Researcher: An aspartate sits among the leucines of one helix on this target, a DUF222 domain-containing protein from Mycobacteriaceae.

The target's sequence: MLNPTCPELLRAVIANLDELVLPQLEGPHARSSVKNMKLLLTHVIHRLEHEGPELAADNAEKRVAITELVELAPDLDGAAELGRRLEKIPSAGSYVAVATLADEAGQLRQLAIDASLLVHGNTAALGQEKADELLAPLRRQLRAQLGRDLGAVAHITPSEVYDHKGA

The starting minibinder: MKFKTLPIVSDYLPGVKIDLEGIDLNDETIEKIANELYKLLVKEYGDKEFAKEIKKVIKFYLFLISFILKAEKR

Predicted structure:
């Protein structure tokens, strides 16, 4: 394993922007551009540290949510096909490149979207209460996904975007 | 790199696709887009706090796209 790690190198770049570059800049546009670079680098650091495990968790959760929806909707035209499409999406192991996990995630994302659209397209026939019941597994998964997505942007919220001139 | 859509919107609002082609993603436009999506999110989920959190993520992704698009023009 190389040392320093990629996140450690990027933190060093951020520190140099703060300590050596920003103090020498006078224009508000140039200073704003540096602040935006720091926001982007902070986001990239988070993803380097967390994206693999987060993709693996999200992929597993979506497979469960789609399976639950299909099991709840045995009489819904199109539900069995969602199950067959799910079975054809390759499942990545835990020791794969982020790109492989991201490809699986893209396929599962589209399948989850199509499952939601199938329920929405049949709400009149199902009734709203049944449609909400069918959507519940996907909505629970989206709350878990949101928790991870919010974690990825936490360093860029207004409380994290202050111009730090220290050290 | 060209980013003309915002796929994360479709995760939370299936059937809603955002085409960013030709749109100037300044701060005002980002806020307007995010506020319109917030209204749809409240309608979809019936949960204002959930919709506010999704709005925060959407605004961040619009900012990332705006930053990338500005870099491509340079």
């Amino acid at each position: 394993m190389l040392n320093p790690t990629c996140p450690e190198l990027l933190r060093a770049v951020i520190a140099n922007l703060d300590e050596l570059v920003l103090p020498q800049l006078e224009g508000p546009h140039a200073r704003s551009s540096v602040k935006n670079m720091k926001l982007l680098l902070t986001h990239v650091i988070h993803r380097l540290e967390h994206e693999g495990p987060e993709l693996a968790a999200d992929n597993a959760e979506k497979r469960v949510a789609i399976t639950e929806l299909v099991e709840l909707a045995p009489d819904l035209d199109g539900a069995a096909e969602l199950g067959r499409r799910l079975e054809k999406i390759p499942s990545a192991g835990s020791y794969v490149a982020v790109a492989t996990l991201a490809d699986e995630a893209g396929q599962l994302r589209q399948l989850a979207i199509d499952a939601s659209l199938l329920v929405h397209g049949n709400t009149a026939a199902l009734g709203q209460e049944k449609a909400d019941e069918l959507l519940a597994p996907l909505r629970r998964q989206l709350r878990a996904q949101l928790g991870r997505d919010l974690g990825a942007v936490a360093h860029i919220t207004p409380s994290e975007v202050y111009d730090h001139k220290g050290a | 790199m060209k980013f003309k859509t915002l796929p994360i919107v479709s995760d939370y609002l299936p059937g809603v696709k955002i085409d960013l082609e030709g749109i100037d993603l300044n701060d005002e436009t980002i806020e307007k887009i995010a506020n319109e999506l917030y209204k749809l999110l409240v309608k979809e989920y019936g949960d204002k706090e959930f919709a506010k959190e999704i709005k925060k993520v959407i605004k961040f992704y619009l900012f990332l796209i705006s930053f990338i698009l500005k870099a491509e023009k340079r």

Modeller: That is the target's Asp149, with Leu146, Leu150 and Val153 nearby. All structures and binding outcomes here are computed predictions, not measurements.

Researcher: Is Y12L+Y45H+F60V a poorer binder than the starting design?

Modeller: Yes, it is predicted to be far poorer, together with the R74Y below.

Researcher: So, taking the full step, how does Y12L+Y45H+F60V+R74Y lose ground?

Modeller: It has no reliable pose to inspect. Originally, binder Tyr12 touches target Leu142 and Leu146 and hydrogen-bonds to Asp149, which leucine cannot do. Binder Tyr45 rests on target Arg139, and Phe60 on His43, Val153 and Ile156; both shrink. Arg74 had no lasting contact.

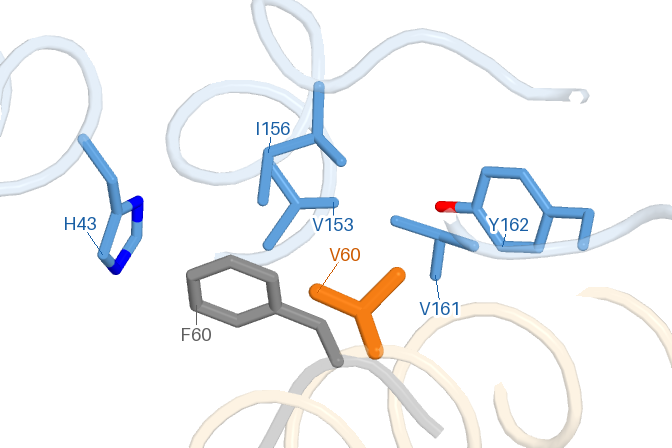
F60V near target His43, Val153 and Ile156, with the old side chain gray, the new one orange and target residues blue. Throughout, dashed lines are the polar contacts of just the one model drawn; the discussion ignores those that don't recur across predictions.

Researcher: Is Y12R+P14L+E44W better, worse or the same?

Modeller: Worse, by prediction, and the binder shifts. Its Arg12 forms a salt bridge with target Asp149 but gives up the tyrosine's leucine contacts. Leu14 leaves the proline's place on target Ser116 and Leu117. Trp44 lies against target Arg139 and Leu142, without the glutamate's bonds to Arg139 and His120.

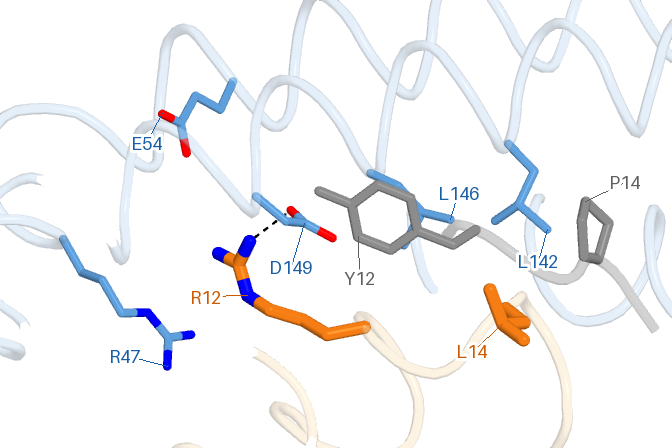
Y12R and P14L near target Leu142, Leu146 and Asp149, with the old binder laid onto the new pose.

Researcher: Does Y45E+F50H+I54L bind more tightly or more loosely?

Modeller: More loosely, as modelled, with no dependable pose. In the binder's third helix, Phe50 and Ile54 both covered target Leu146. A polar histidine and a differently branched leucine may cover it less well, though Tyr45's contact with target Arg139 changes too.

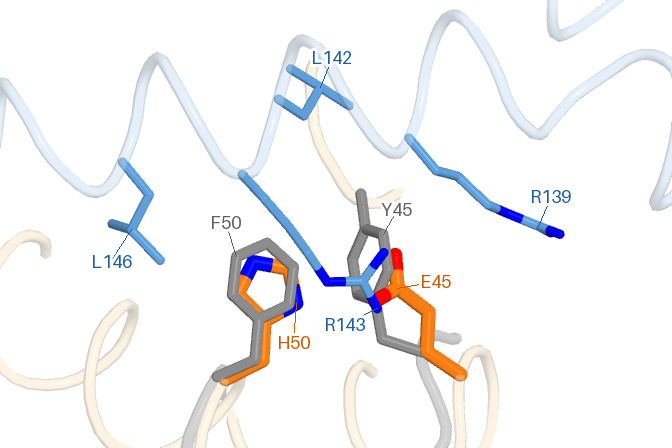
F50H and Y45E near target Arg139, Arg143 and Leu146.

Researcher: Rate Y45L+K56Q+F60Y as a modification.

Modeller: Most likely harmful to predicted binding. Binder Gln56 settles on target Leu150, but Leu45 only grazes Arg139, and Tyr60 keeps Val153 and Ile156 while losing His43. Binder Asp11 and Tyr12 also lose packing, so the cost may be spread out.

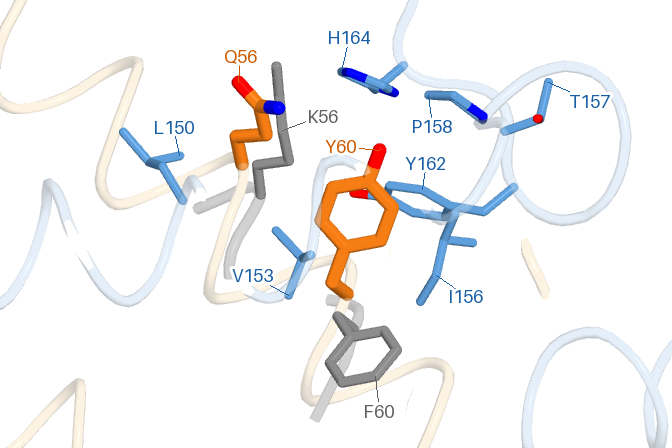
F60Y and K56Q near target Leu150, Val153 and Ile156.

Researcher: Is Y12L+E44P+F60G a poorer binder?

Modeller: Yes, poorer in the prediction, and its placement is uncertain. The binder loses Tyr12's hydroxyl, Glu44's charge and Phe60's ring, all of which touched the target. Proline and glycine can also unsettle helices. The starting design stays.

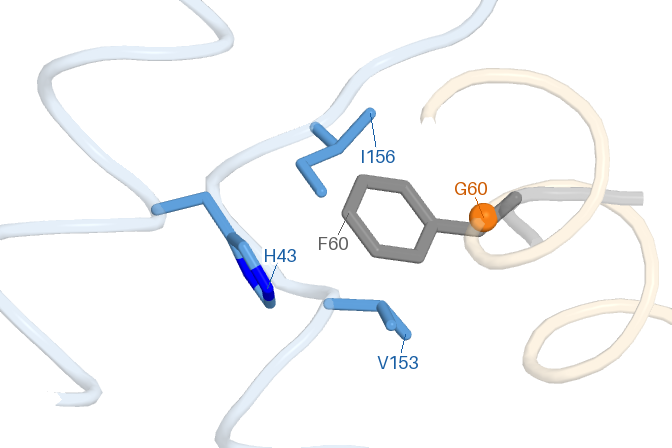
F60G near target His43, Val153 and Ile156.

Researcher: Is D11E+E44F+F67Y better, worse or the same?

Modeller: Better, by prediction, so it becomes the best design so far. In the binder's first helix, Glu11 keeps the aspartate's bonds to target Arg109 and Gln145, and its extra carbon seems to let it reach Lys62 and Ile113. Binder Phe44 trades polar bonds for packing on target His120. Tyr67 keeps target Leu40 but drops Met37. The credit cannot be divided.

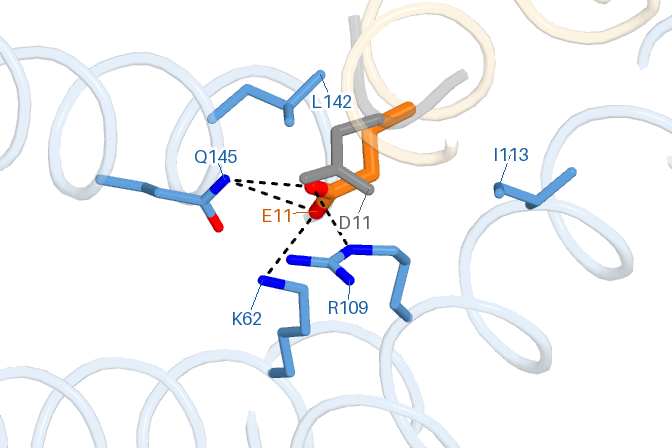
D11E among target Lys62, Arg109, Ile113 and Gln145.

Researcher: Does E53R+V57L+F60L+A71S bind more tightly or more loosely than that?

Modeller: More tightly, as modelled, and all four replacements carry forward. Binder Leu57 adds target Leu146 to the valine's contacts with Asp149 and Leu150. Leu60 keeps target Val153 and Ile156 but releases His43. Arg53 packs much as the glutamate did, and Ser71 stays clear. The binder shifts, and its Tyr12 hydrogen-bonds to target Asp149 and the Leu146 backbone, suggesting a closer fit along this helix.

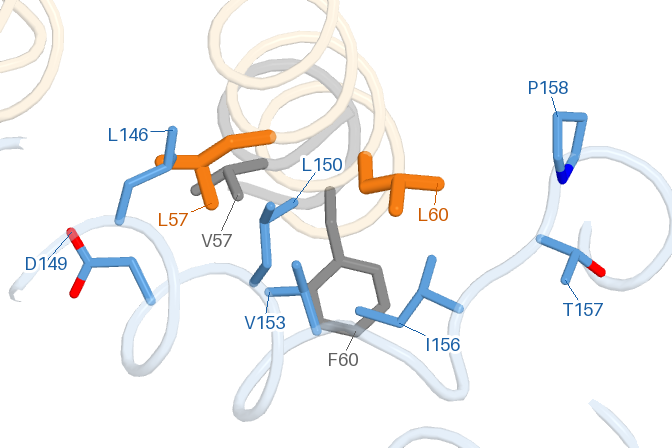
V57L and F60L along target Leu146, Leu150, Val153 and Ile156.

Researcher: Rate E11Q+P14Q+D47Y+L60V.

Modeller: Most likely very harmful to predicted binding. Neutral Gln11 cannot form the salt bridges to target Lys62 and Arg109, nor Tyr47 the one to Arg143. Binder Gln14 moves from target Ser116 and Leu117 to His120, which Phe44 loses as the pose changes. Val60 keeps the leucine's partners. Removing two acids from a basic surface is a plausible cause.

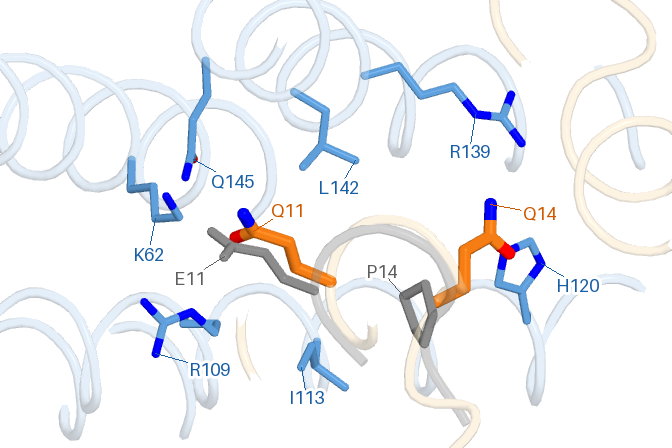
E11Q and P14Q near target Lys62, Arg109 and His120.

Researcher: Is D47E+F50T+I54Q+F63M a poorer binder?

Modeller: Yes, far poorer in the prediction. Binder Glu47 preserves the salt bridge to target Arg143, but small Thr50 loses Leu142 and Leu146, and Gln54 puts a polar group against Leu146. Met63 leaves target Pro158. Binder Tyr12 slips off Leu146 too, so that hydrophobic patch looks poorly covered.

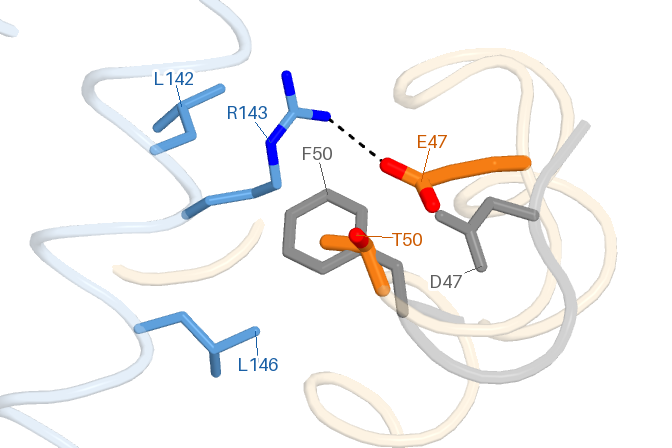
F50T and D47E near target Leu142, Arg143 and Leu146.

Researcher: Is E11D+F50E+Y67F better, worse or the same?

Modeller: Much worse, by prediction. Binder Asp11 no longer reaches target Lys62, while Phe67 still touches Asn36. Glu50 contacts target Arg143 but abandons Leu142 and Leu146, and binder Asp47 loses its salt bridge. An acid seems a poor substitute for that ring, even beside an arginine.

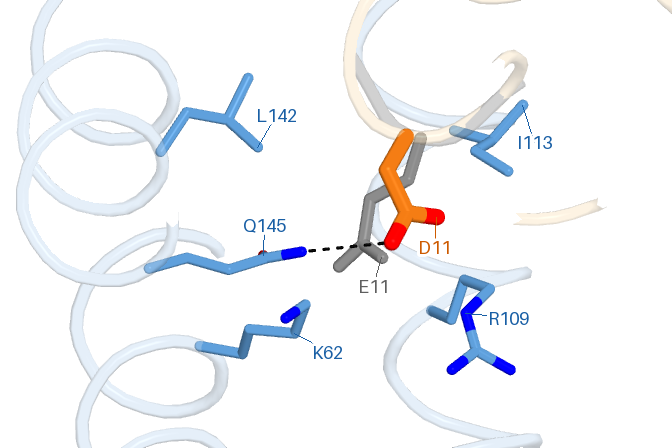
E11D near target Lys62, Arg109 and Gln145.

Researcher: Does S10A+F50L+L57V bind more tightly or more loosely?

Modeller: More loosely, as modelled. Binder Ala10 brushes target Ile113 as the serine did, and Val57 keeps the leucine's partners. The clearest change is that Leu50, although hydrophobic, loses target Leu142 and Leu146. Size and shape probably matter there too.

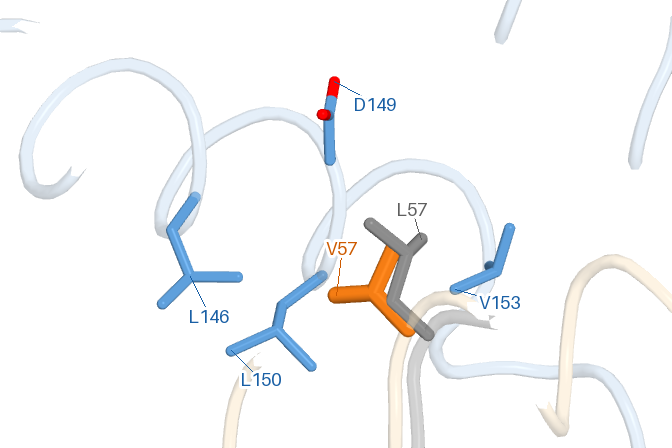
L57V near target Leu146, Asp149 and Leu150.

Researcher: Rate E11T+D27E+R53W+I54V.

Modeller: Most likely neutral for predicted binding, so it is not kept. Binder Thr11 loses both salt bridges, Trp53 touches only target Leu150, Val54 stays on Leu146, and Glu27 makes no lasting contact. New contacts may compensate: binder Ser10 bonds to target Arg109, Tyr45 meets Leu142, and Tyr67 meets Leu40. Evidently an acid at 11 is not indispensable.

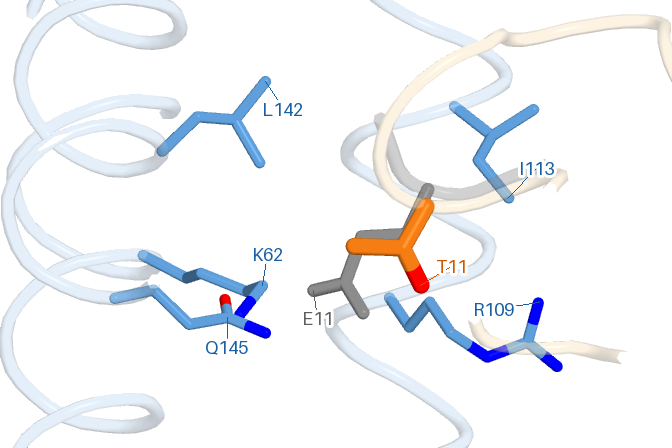
E11T near target Lys62, Arg109 and Gln145.

Researcher: Is L25S+I54V+L57I+L60F a poorer binder?

Modeller: Yes, far poorer in the prediction. Binder Ile57 slides off target Leu146 and Asp149 toward Val153 and Ala154, while Phe60 exchanges Val153 for Thr157. Val54 adds target Leu150, and Ser25 stays clear. The binder moves and its Phe50 loses target Leu142, so the new shapes may push helix 3 out of register.

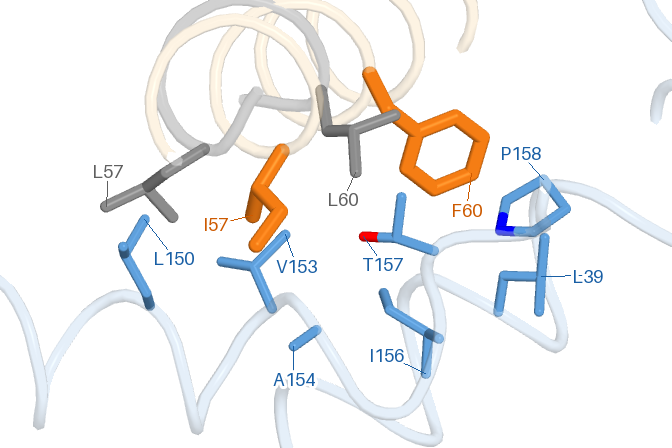
L57I and L60F near target Leu150, Val153 and Ile156, with the old binder laid onto the new pose.

Researcher: Is E11D+Y12R+L60S+L64A better, worse or the same?

Modeller: Much worse, by prediction, with no trustworthy pose. Binder Leu60 and Leu64 had covered target Val153, Ile156 and His43, and serine and alanine offer little hydrophobic surface. The binder also loses Tyr12's ring and Glu11's length, so no single cause stands out.

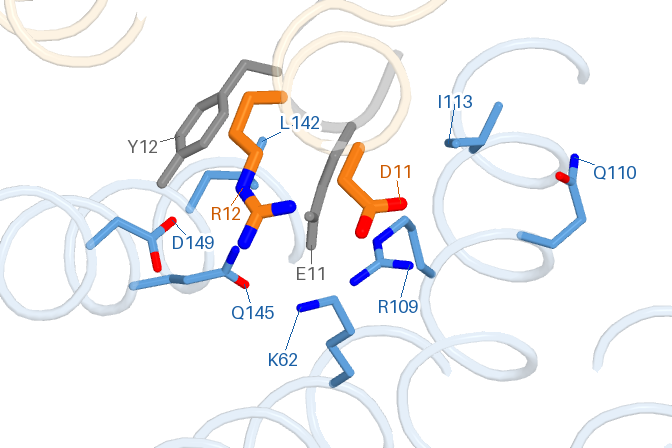
E11D and Y12R near target Lys62, Arg109 and Asp149, with the variant laid onto the earlier design's pose.

Researcher: Does P7G+D27N+E31Y+E72L bind more tightly or more loosely?

Modeller: More tightly, as modelled, making it the best design so far. Binder Asn27 hydrogen-bonds to the backbone of target Ser159, where the aspartate only skimmed His164. Tyr31 grazes target Pro158, Gly7 eases off Arg109, and Leu72 stays clear. The unchanged binder Tyr67 gains target Leu40, Ser159 and a bond to the Pro158 backbone. Holding this target loop may explain the gain.

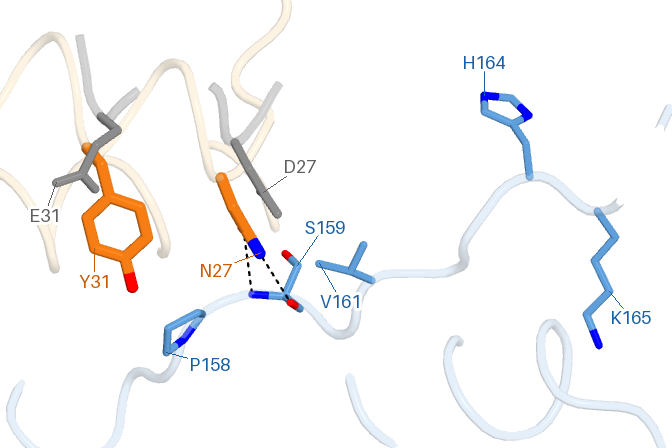
D27N and E31Y beside target Pro158, Ser159 and His164.

Researcher: Rate I54V+L60F+F63P+S71D.

Modeller: Most likely very harmful to predicted binding. Binder Phe60 touches more target residues than the leucine, and Val54 keeps Leu146. But Pro63 leaves target Thr157 and Pro158 for Val161 and may bend helix 3, while Asp71 loses a faint contact with Leu40. Binder Tyr12 and Asn27 both lose their hydrogen bonds.

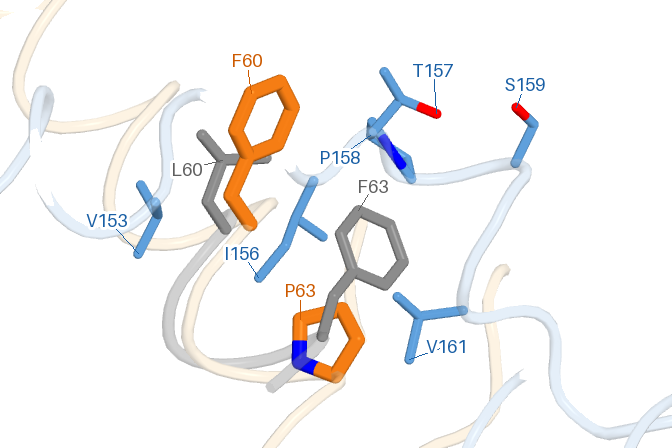
L60F and F63P near target Val153, Ile156, Pro158 and Val161.

Researcher: Is Y12N+F44Y+F50Y+F63E a poorer binder?

Modeller: Yes, far poorer in the prediction. Binder Tyr44 gains a hydrogen bond to target His120, but short Asn12 loses Leu146 and Asp149, Tyr50 loses Leu142, and Glu63 lets go of the target loop. As the binder shifts, its Asn27 and Tyr67 lose contacts too.

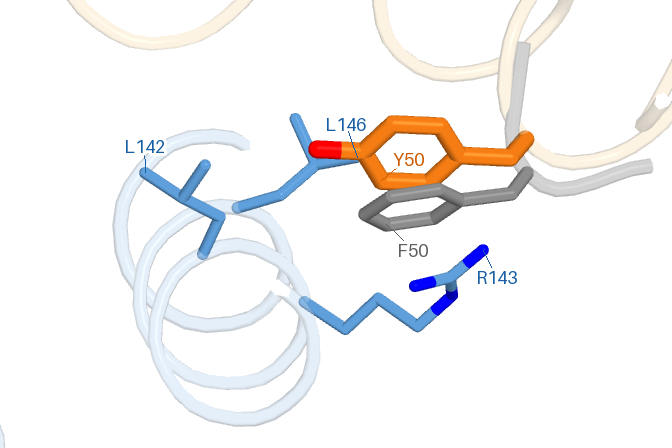
F50Y near target Leu142, Arg143 and Leu146.

Researcher: Which design is best overall?

Modeller: The one combining D11E+E44F+F67Y, E53R+V57L+F60L+A71S and P7G+D27N+E31Y+E72L. It is predicted to bind far better than the start, with a confidently modelled interface.

Its sequence: MKFKTLGIVSEYLPGVKIDLEGIDLNNETIYKIANELYKLLVKFYGDKEFAKRIKKLIKLYLFLISYILKSLKR

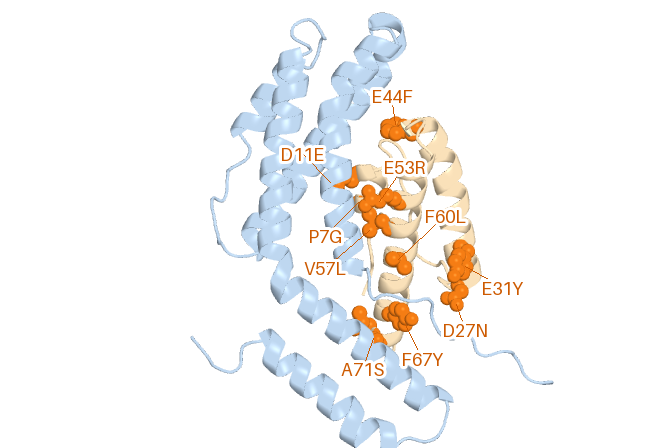
The final complex, with the target pale blue, the binder pale orange and the side chains changed from the start as orange spheres.

Researcher: What does this target want from a binder?

Modeller: The replacements came in groups, so each preference is an inference. The predictions favor hydrophobic cover over target Leu142, Leu146, Leu150 and Val153, from binder Phe50, Ile54, Leu57 and Leu60. Binder Tyr12 suits this surface by packing on leucines while bonding to Asp149. Every variant replacing Tyr12 or Phe50 fares worse.

Around that core, they favor binder Glu11 facing target Lys62 and Arg109, although threonine is tolerated in one combination, an acid at 47 facing Arg143, and Phe44 against His120. Binder Asn27, Phe63, Leu64 and Tyr67 hold the target loop from Ile156 to Ser159 through packing and backbone hydrogen bonds.

They discourage small or polar side chains at binder positions 50 and 60, proline within the helices, and restoring phenylalanine at 60 once Leu57 is in place.